Mutations in an antibody Fv against a DUF4286 family protein

Target, a DUF4286 family protein from Pseudomonadota: MKFTYVVLTNPTSPEDEAEFNRWYTEQHLKDVLRVPGVVSAQRYKRTEKQRGSGPQQWSYLALYECDAKDPDVVTNGIQERYNTPDMVISPTLAEARYACYFEPITDVVRKPGA

Starting Fv, with heavy chain (HC) and light chain (LC) each numbered sequentially: VH: EVQLVESGGGLIQPGGSLRLSCVVSGFKNFNNPLSWIRQAPGKGLEWVSVIFFSGRSKYADSVKGRFTISRDSSQNTLYLQMNSLRAEDTAVYYCARRDVRTMAWGQGTLVTVSS VL: DIQMTQSPSPLSASVGDRVTITCQASQDIDKHLNWYQQKPGKAPKLLIHDASTLEAGVPSRFSGSGSGTDFTFTISSLQPEDIATYYCQQIRRYRVTFGGGTKVEIK

Here is the predicted structure of the unmutated complex.
Amino acid sequence: MKFTYVVLTNPTSPEDEAEFNRWYTEQHLKDVLRVPGVVSAQRYKRTEKQRGSGPQQWSYLALYECDAKDPDVVTNGIQERYNTPDMVISPTLAEARYACYFEPITDVVRKPGA
Amino acid sequence: EVQLVESGGGLIQPGGSLRLSCVVSGFKNFNNPLSWIRQAPGKGLEWVSVIFFSGRSKYADSVKGRFTISRDSSQNTLYLQMNSLRAEDTAVYYCARRDVRTMAWGQGTLVTVSS
Amino acid sequence: DIQMTQSPSPLSASVGDRVTITCQASQDIDKHLNWYQQKPGKAPKLLIHDASTLEAGVPSRFSGSGSGTDFTFTISSLQPEDIATYYCQQIRRYRVTFGGGTKVEIK
Repeated sequence: MKFTYVVLTNPTSPEDEAEFNRWYTEQHLKDVLRVPGVVSAQRYKRTEKQRGSGPQQWSYLALYECDAKDPDVVTNGIQERYNTPDMVISPTLAEARYACYFEPITDVVRKPGA
Repeated sequence: EVQLVESGGGLIQPGGSLRLSCVVSGFKNFNNPLSWIRQAPGKGLEWVSVIFFSGRSKYADSVKGRFTISRDSSQNTLYLQMNSLRAEDTAVYYCARRDVRTMAWGQGTLVTVSS
Repeated sequence: DIQMTQSPSPLSASVGDRVTITCQASQDIDKHLNWYQQKPGKAPKLLIHDASTLEAGVPSRFSGSGSGTDFTFTISSLQPEDIATYYCQQIRRYRVTFGGGTKVEIK
């Protein structure tokens, strides 16, 4: 089945933000891509301008596109690697995070003629 | 420096229950895997259980169904609930925090299971 | 699981002797092997990580080598304070495993 792993994170402090980004971009994405069932990864930074005043506690997003028999394949692969040589975890990653799996309920819907 | 302090050990009869605690301090966050490792008197070191950041856990076959590892991130505390204790569970129980290349250890707490 | 076979067990040597302890992993663990010293009534003390890297404050008479499956721990000149049990540990996987230990005694 196909699903998207949505991860919202912060650095532990503003002083840690540069190392957090270096580690995540240069090491962590590659380590997560090695987990069975993970197909692609992309990182995002929250923009300064937002539509509304809703929850904006997360500065960074990672989206992982996955294809496995179920999300437990990815969860088991991550937990077995976490803080081993296969997946070094930076001390600059804040403990509080959002992480959730979502499955598509539509095809990709595109603007006509765009 | 990471510090781990175990407590809750003692003398218990076979079939009894005991809960171990481990307070962890000296780190920026509580994301690393936390483990229990035991050593029977005069014997080697045996991995018992681990709890991951996700909240999922793994157990040695010798303790599955009898022991439960858990954590309270608000108090930086790791627990081991031990049920249906047997004489062979007699050991010093160490709390340990894994990093990539090393582990930090507590000083251990003694559990004695004896009639 | 990765099995760790450690030898010799036990070991007797004289002060000043070169002591060699070996550890073999059942599968390739690269360099992810640690050496511990444990004295009676105490927690294991990490001496060496990554097969050969000494921890701060560890005397230079202690050394380690190896990678893959075969590892060696050496005390170049045994001292009376080195009486202890020594353990290897693989830390390649989330489930860490230990060698059976080598009790080092002075003759």

All structures and effects on binding were computed rather than measured, and reflect how a structure prediction model rated the interface.

In round 1, HC F52T + HC D99S + LC H32M made a far poorer predicted binder than the start. HC F52 had rested against target Q79 and LC H32 against target P85, while HC D99 only grazed target N83. The variant could not be placed reliably, leaving the cause unclear, and the start remained the working design.

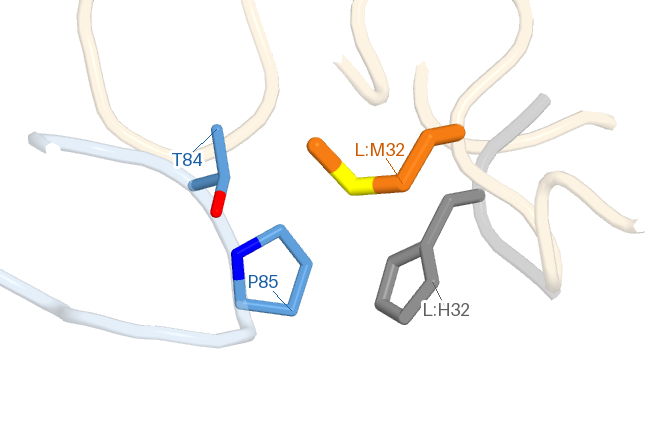
LC H32M near target T84 and P85, with the old side chain gray, the new one orange and target residues blue. These views use one predicted model apiece and draw its polar contacts as dashes; the text follows the consensus of the predictions, so the two can differ.

Round 2 tried HC F53Y + HC R98L, and computed binding went down sharply. HC F53 had contacted target R97, and HC R98 had touched target T84 and hydrogen-bonded to the N83 backbone. A leucine side chain cannot make that bond, but without a trustworthy pose this explanation stayed tentative.

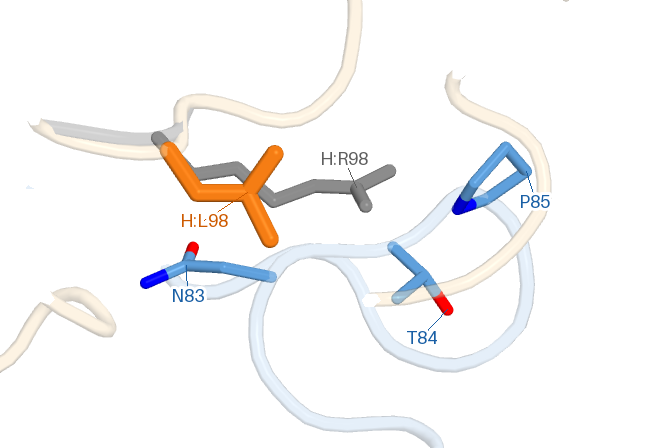
HC R98L laid onto the earlier pose, beside target N83, T84 and P85.

HC F30S + HC R56N + LC H32Y, in round 3, was superior by the score and became the working design. HC S30 replaced a bulky ring beside target E95 with a small hydrogen-bonding group. HC N56 gave up arginine's salt bridge to target D72 and contacts with T75 and N76, but hydrogen-bonded to Q79. LC Y32 stayed against target P85, and HC N32 gained a hydrogen bond to target N83. Short polar side chains may have suited this polar surface, though no mutation was isolated.

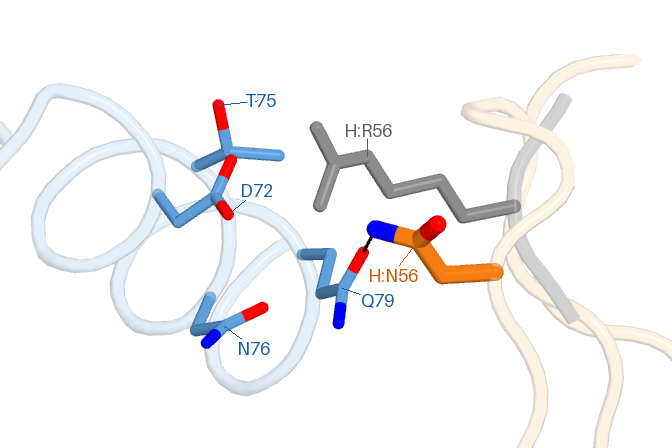
HC R56N with target D72, T75, N76 and Q79.

With HC N32H + HC F53N in round 4, computed binding went down. HC H32 still touched target N83 but lost the hydrogen bond. HC N53 kept phenylalanine's contact with target Y82 and added a hydrogen bond, which apparently did not make up for the lost ring or the other changes.

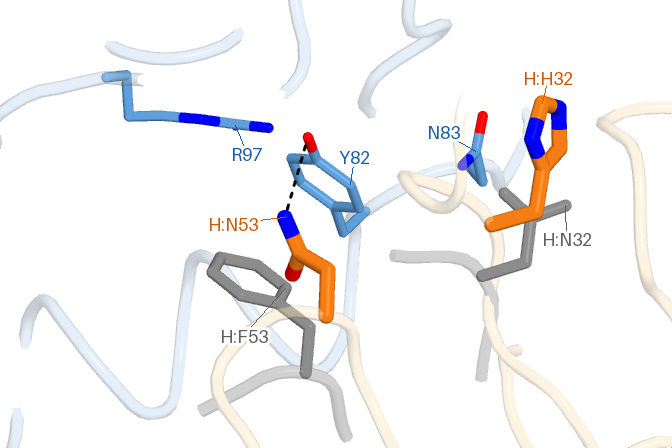
HC N32H + HC F53N with target Y82, N83 and R97.

Round 5, HC N29S + LC Y32R, left computed binding about level and was not kept. HC N29 had been marginal in the working design, whereas serine hydrogen-bonded to target E95. LC R32 lay against target P85 as tyrosine had, suggesting some tolerance there.

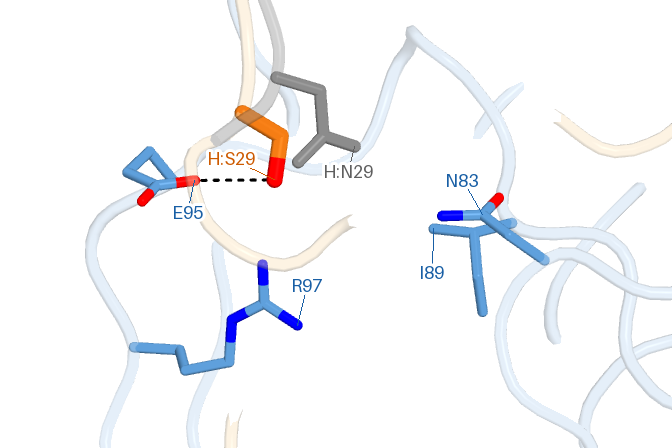
HC N29S near target N83, I89, E95 and R97.

The round 6 variant, HC S30W + LC R92I + LC Y94S, was a poorer predicted binder. HC W30 bonded to target E95 through its backbone rather than its side chain. LC I92 lost arginine's salt bridge to target D86 and most of its contact with P85. These losses plausibly outweighed a new hydrogen bond from LC S94 to target E80.

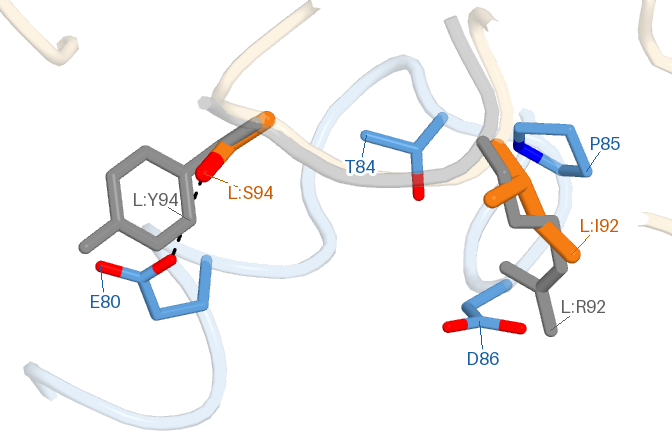
LC R92I + LC Y94S with target E80, T84, P85 and D86.

In round 7, HC N32T + HC F53W + LC Y32E was inferior by the score. HC T32 lost the hydrogen bond to target N83, and the larger HC W53 left target Y82 for R97 and the E95 backbone. LC E32 still met target P85. The pose also shifted, making the causes hard to separate.

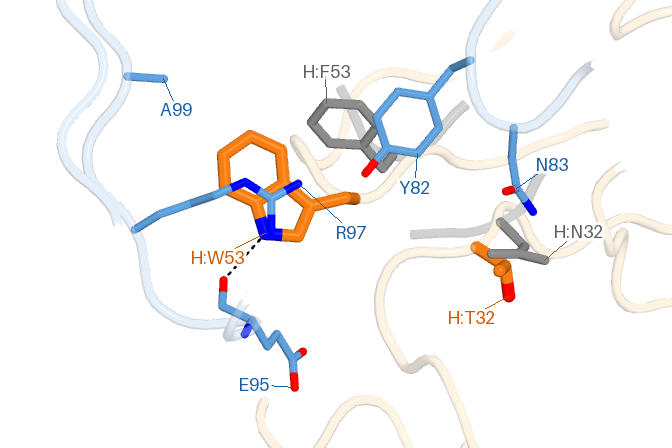
HC N32T + HC F53W with target Y82, N83, E95 and R97.

Round 8 introduced HC S54Y + HC N56D + HC V100I, and computed binding dropped steeply. HC S54 had hydrogen-bonded to target Q79, but tyrosine found no stable partner. HC D56 retained its bond to target Q79, while HC I100 lost contact with target T84. The added bulk may have caused the accompanying shift in pose, in which HC N32 parted from target N83.

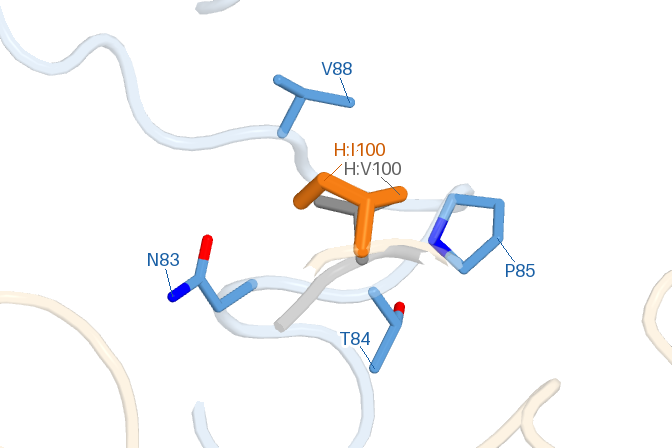
HC V100I with target N83, T84, P85 and V88.

HC N29Q + HC F53M gave a poorer predicted binder in round 9. The longer HC Q29 reached target P91 and bonded to the L93 backbone, but HC M53 lay against target R97 instead of Y82. The aromatic pairing may have been worth more than the new contacts.

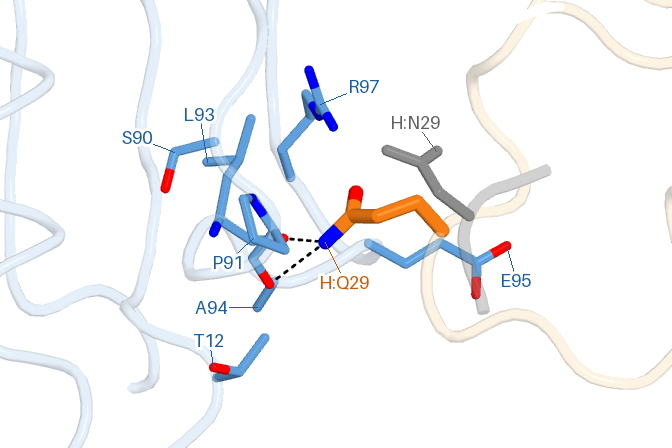
HC N29Q near target P91, L93 and E95.

Round 10 combined HC F52L + HC F53Y + LC I91L and was far inferior by the score. HC F52 had covered target Q79 and E80, whereas leucine scarcely reached Q79. HC Y53 kept target Y82 and added R97, and LC position 91 stayed peripheral. Thinner packing against the target helix was one plausible cause, as was the loss of hydrogen bonds from HC N32 and HC S54.

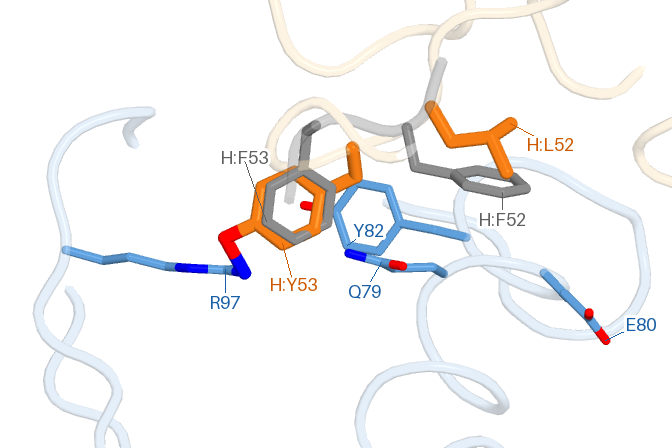
HC F52L + HC F53Y with target Q79, E80, Y82 and R97.

After HC N31M + HC V100I + LC Y94N in round 11, computed binding went down. HC M31 moved from target Y82 to L93 and E95, HC F53 also left target Y82, and HC I100 again missed target T84. LC N94 added hydrogen bonds to the target backbone at Q79, E80 and Y82, seemingly too little to offset the lost packing.

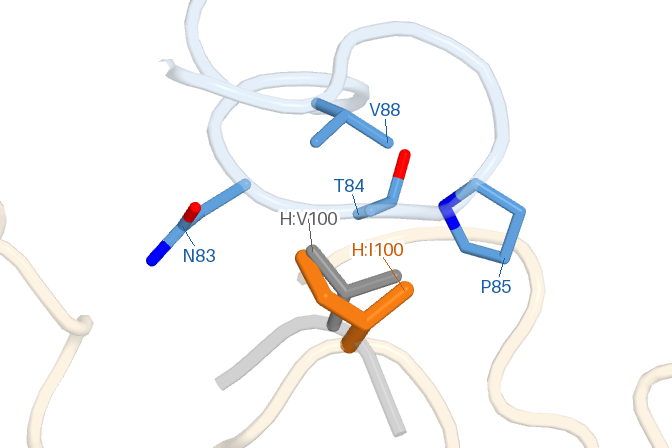
HC V100I beside target N83, T84, P85 and V88.

Round 12, HC N31Y + LC I91G, produced a better predicted binder, which became the working design. HC N31 had touched only target Y82, while the tyrosine ring spanned Y82, E95 and R97. LC position 91 only grazed target P85 either way, so the broader aromatic contact was the likelier, though unproven, source of the gain. Nearby, HC N32, R98 and V100 lost some packing against the target's N83–P85 stretch.

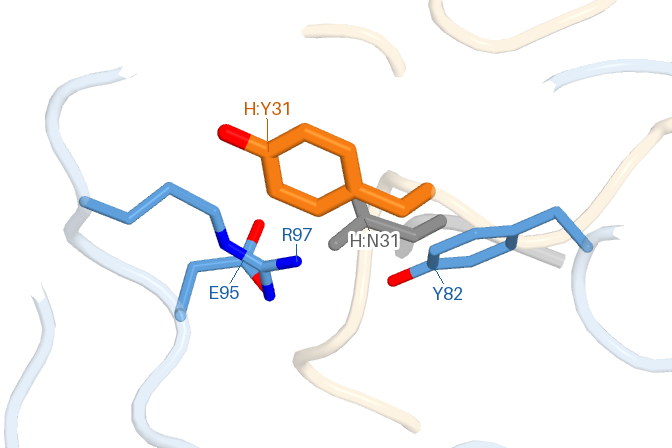
HC N31Y with target Y82, E95 and R97.

In round 13, LC G91I + LC Y94W sent computed binding up, and both mutations were carried forward. LC W94 lay against target E80 as tyrosine had, with a larger ring system. The restored LC I91 hardly touched the target, yet the packing lost in round 12 returned. Isoleucine may have supported the neighboring HC loops, but its share could not be separated from tryptophan's.

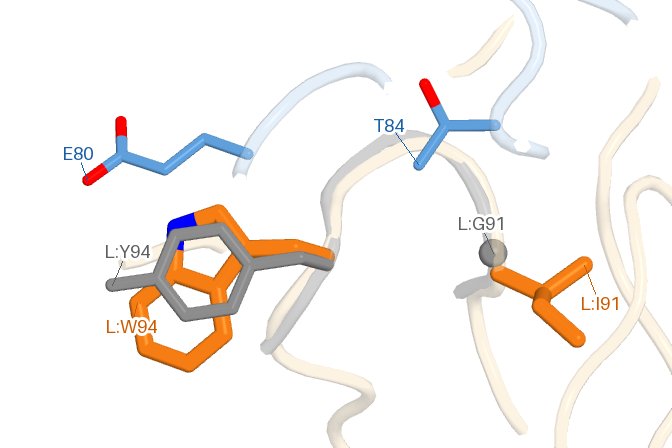
LC G91I + LC Y94W with target E80 and T84.

HC R98K + LC R92K + LC R93N, in round 14, was far inferior by the score. Both LC arginines had formed salt bridges with target D86, and neither replacement did, even though lysine kept the charge. HC K98 traded contact with target T84 for a hydrogen bond to the N83 backbone. Arginine's reach and forked tip may have mattered beyond its charge.

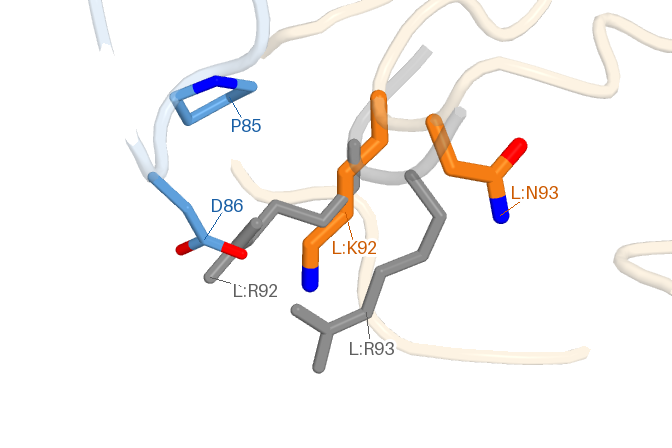
LC R92K + LC R93N with target P85 and D86.

Round 15 tested HC Y31N + HC F53L, a much poorer predicted binder. HC N31 kept target Y82 but lost E95 and R97. HC F53 had by now settled against target I78, Q79 and Y82, whereas leucine merely brushed R97. Removing both rings probably left this patch too thinly covered.

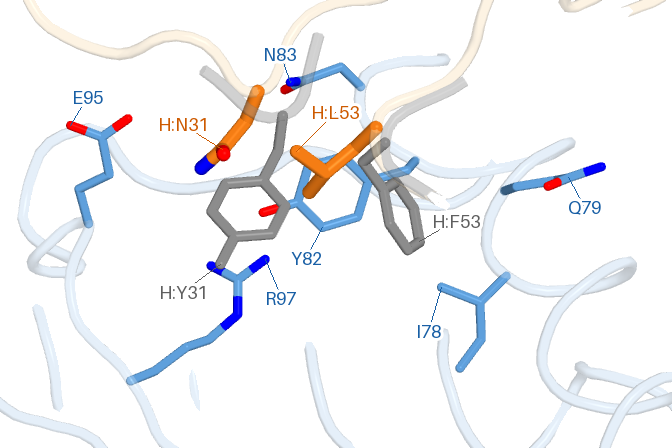
HC Y31N + HC F53L with target I78, Q79, Y82, E95 and R97.

With HC S54A + HC R98K + HC V100I in round 16, computed binding fell a long way. HC A54 lacked the hydroxyl that had bonded to target Q79, and HC K98 lost target T84. HC I100 lost target V88 and valine's backbone hydrogen bond with N83. The pose shifted, as in round 8, which had also changed HC positions 54 and 100.

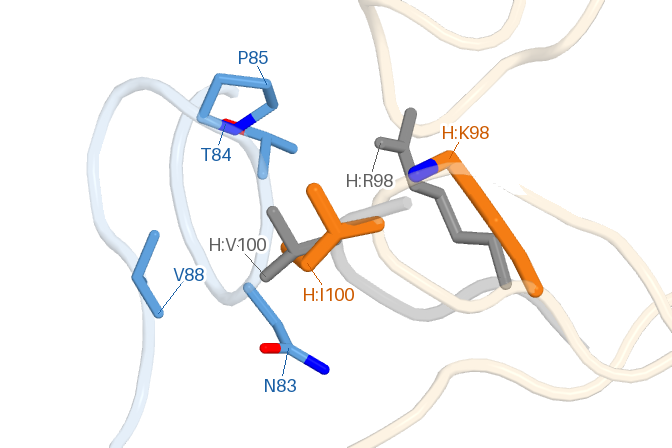
HC R98K + HC V100I with target N83, T84, P85 and V88.

The round 17 variant, HC N32S + HC F52L + HC N56T, was greatly inferior by the score. HC S32 still hydrogen-bonded to target N83, with less packing, and HC L52 and T56 kept their contacts with target Q79. Elsewhere, HC V100 lost its backbone bond to target N83, and LC R92 slipped off target P85. These modest changes did not fully explain so large a drop.

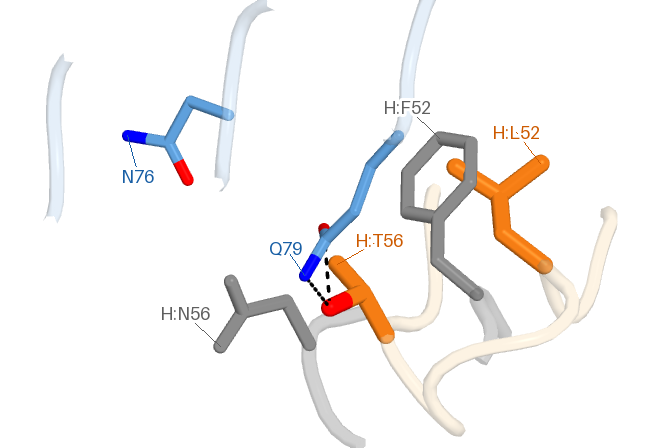
HC F52L + HC N56T with target N76 and Q79.

In round 18, HC D99G + LC R93D left computed binding essentially unchanged, and the working design stood. HC position 99 remained at the fringe of target N83, while LC D93 lost the salt bridge to target D86. That bridge therefore looked dispensable with LC R92 present, unless the glycine compensated.

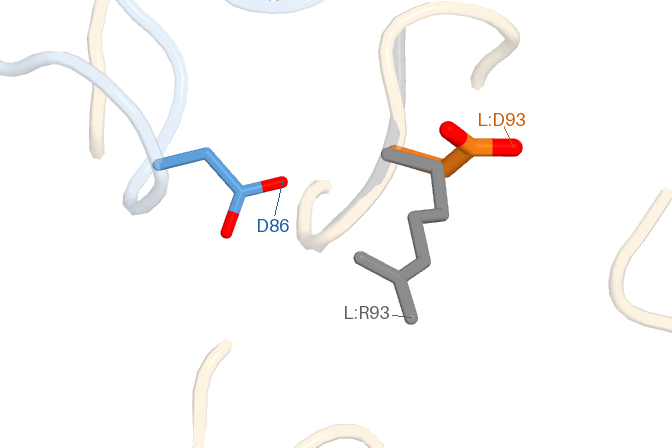
LC R93D near target D86.

The best design came from round 13 and was a far better predicted binder than the start, differing by HC F30S + HC N31Y + HC R56N + LC H32Y + LC Y94W.

Final sequence: VH: EVQLVESGGGLIQPGGSLRLSCVVSGFKNSYNPLSWIRQAPGKGLEWVSVIFFSGNSKYADSVKGRFTISRDSSQNTLYLQMNSLRAEDTAVYYCARRDVRTMAWGQGTLVTVSS VL: DIQMTQSPSPLSASVGDRVTITCQASQDIDKYLNWYQQKPGKAPKLLIHDASTLEAGVPSRFSGSGSGTDFTFTISSLQPEDIATYYCQQIRRWRVTFGGGTKVEIK

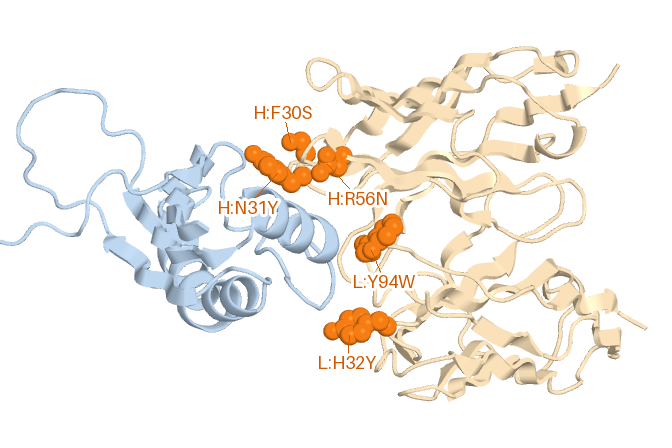
The final complex, with the target pale blue, the binder pale orange and side chains that differ from the start as orange spheres.

The predictions favored aromatic cover over the target's I78–Y82 segment and nearby E95 and R97, supplied by HC Y31, HC F52, HC F53 and LC W94. Around these rings they favored short hydrogen-bonding side chains: HC S30 for target E95, HC N32 for target N83, and HC S54 and N56 for target Q79. Along the target's N83–V88 loop, the preferred set was compact HC V100, HC R98 against target T84, LC Y32 against target P85 and LC R92 paired with target D86. HC positions 29 and 99 and LC positions 32 and 93 appeared more forgiving.

The predictions disfavored variants that replaced either HC phenylalanine at 52 or 53, altered HC N32 or S54, enlarged HC V100 to isoleucine, or gave up HC R98 or LC R92, even for lysine. New hydrogen bonds often failed to offset lost packing. Because mutations always came in groups, each preference for a single position remained an inference.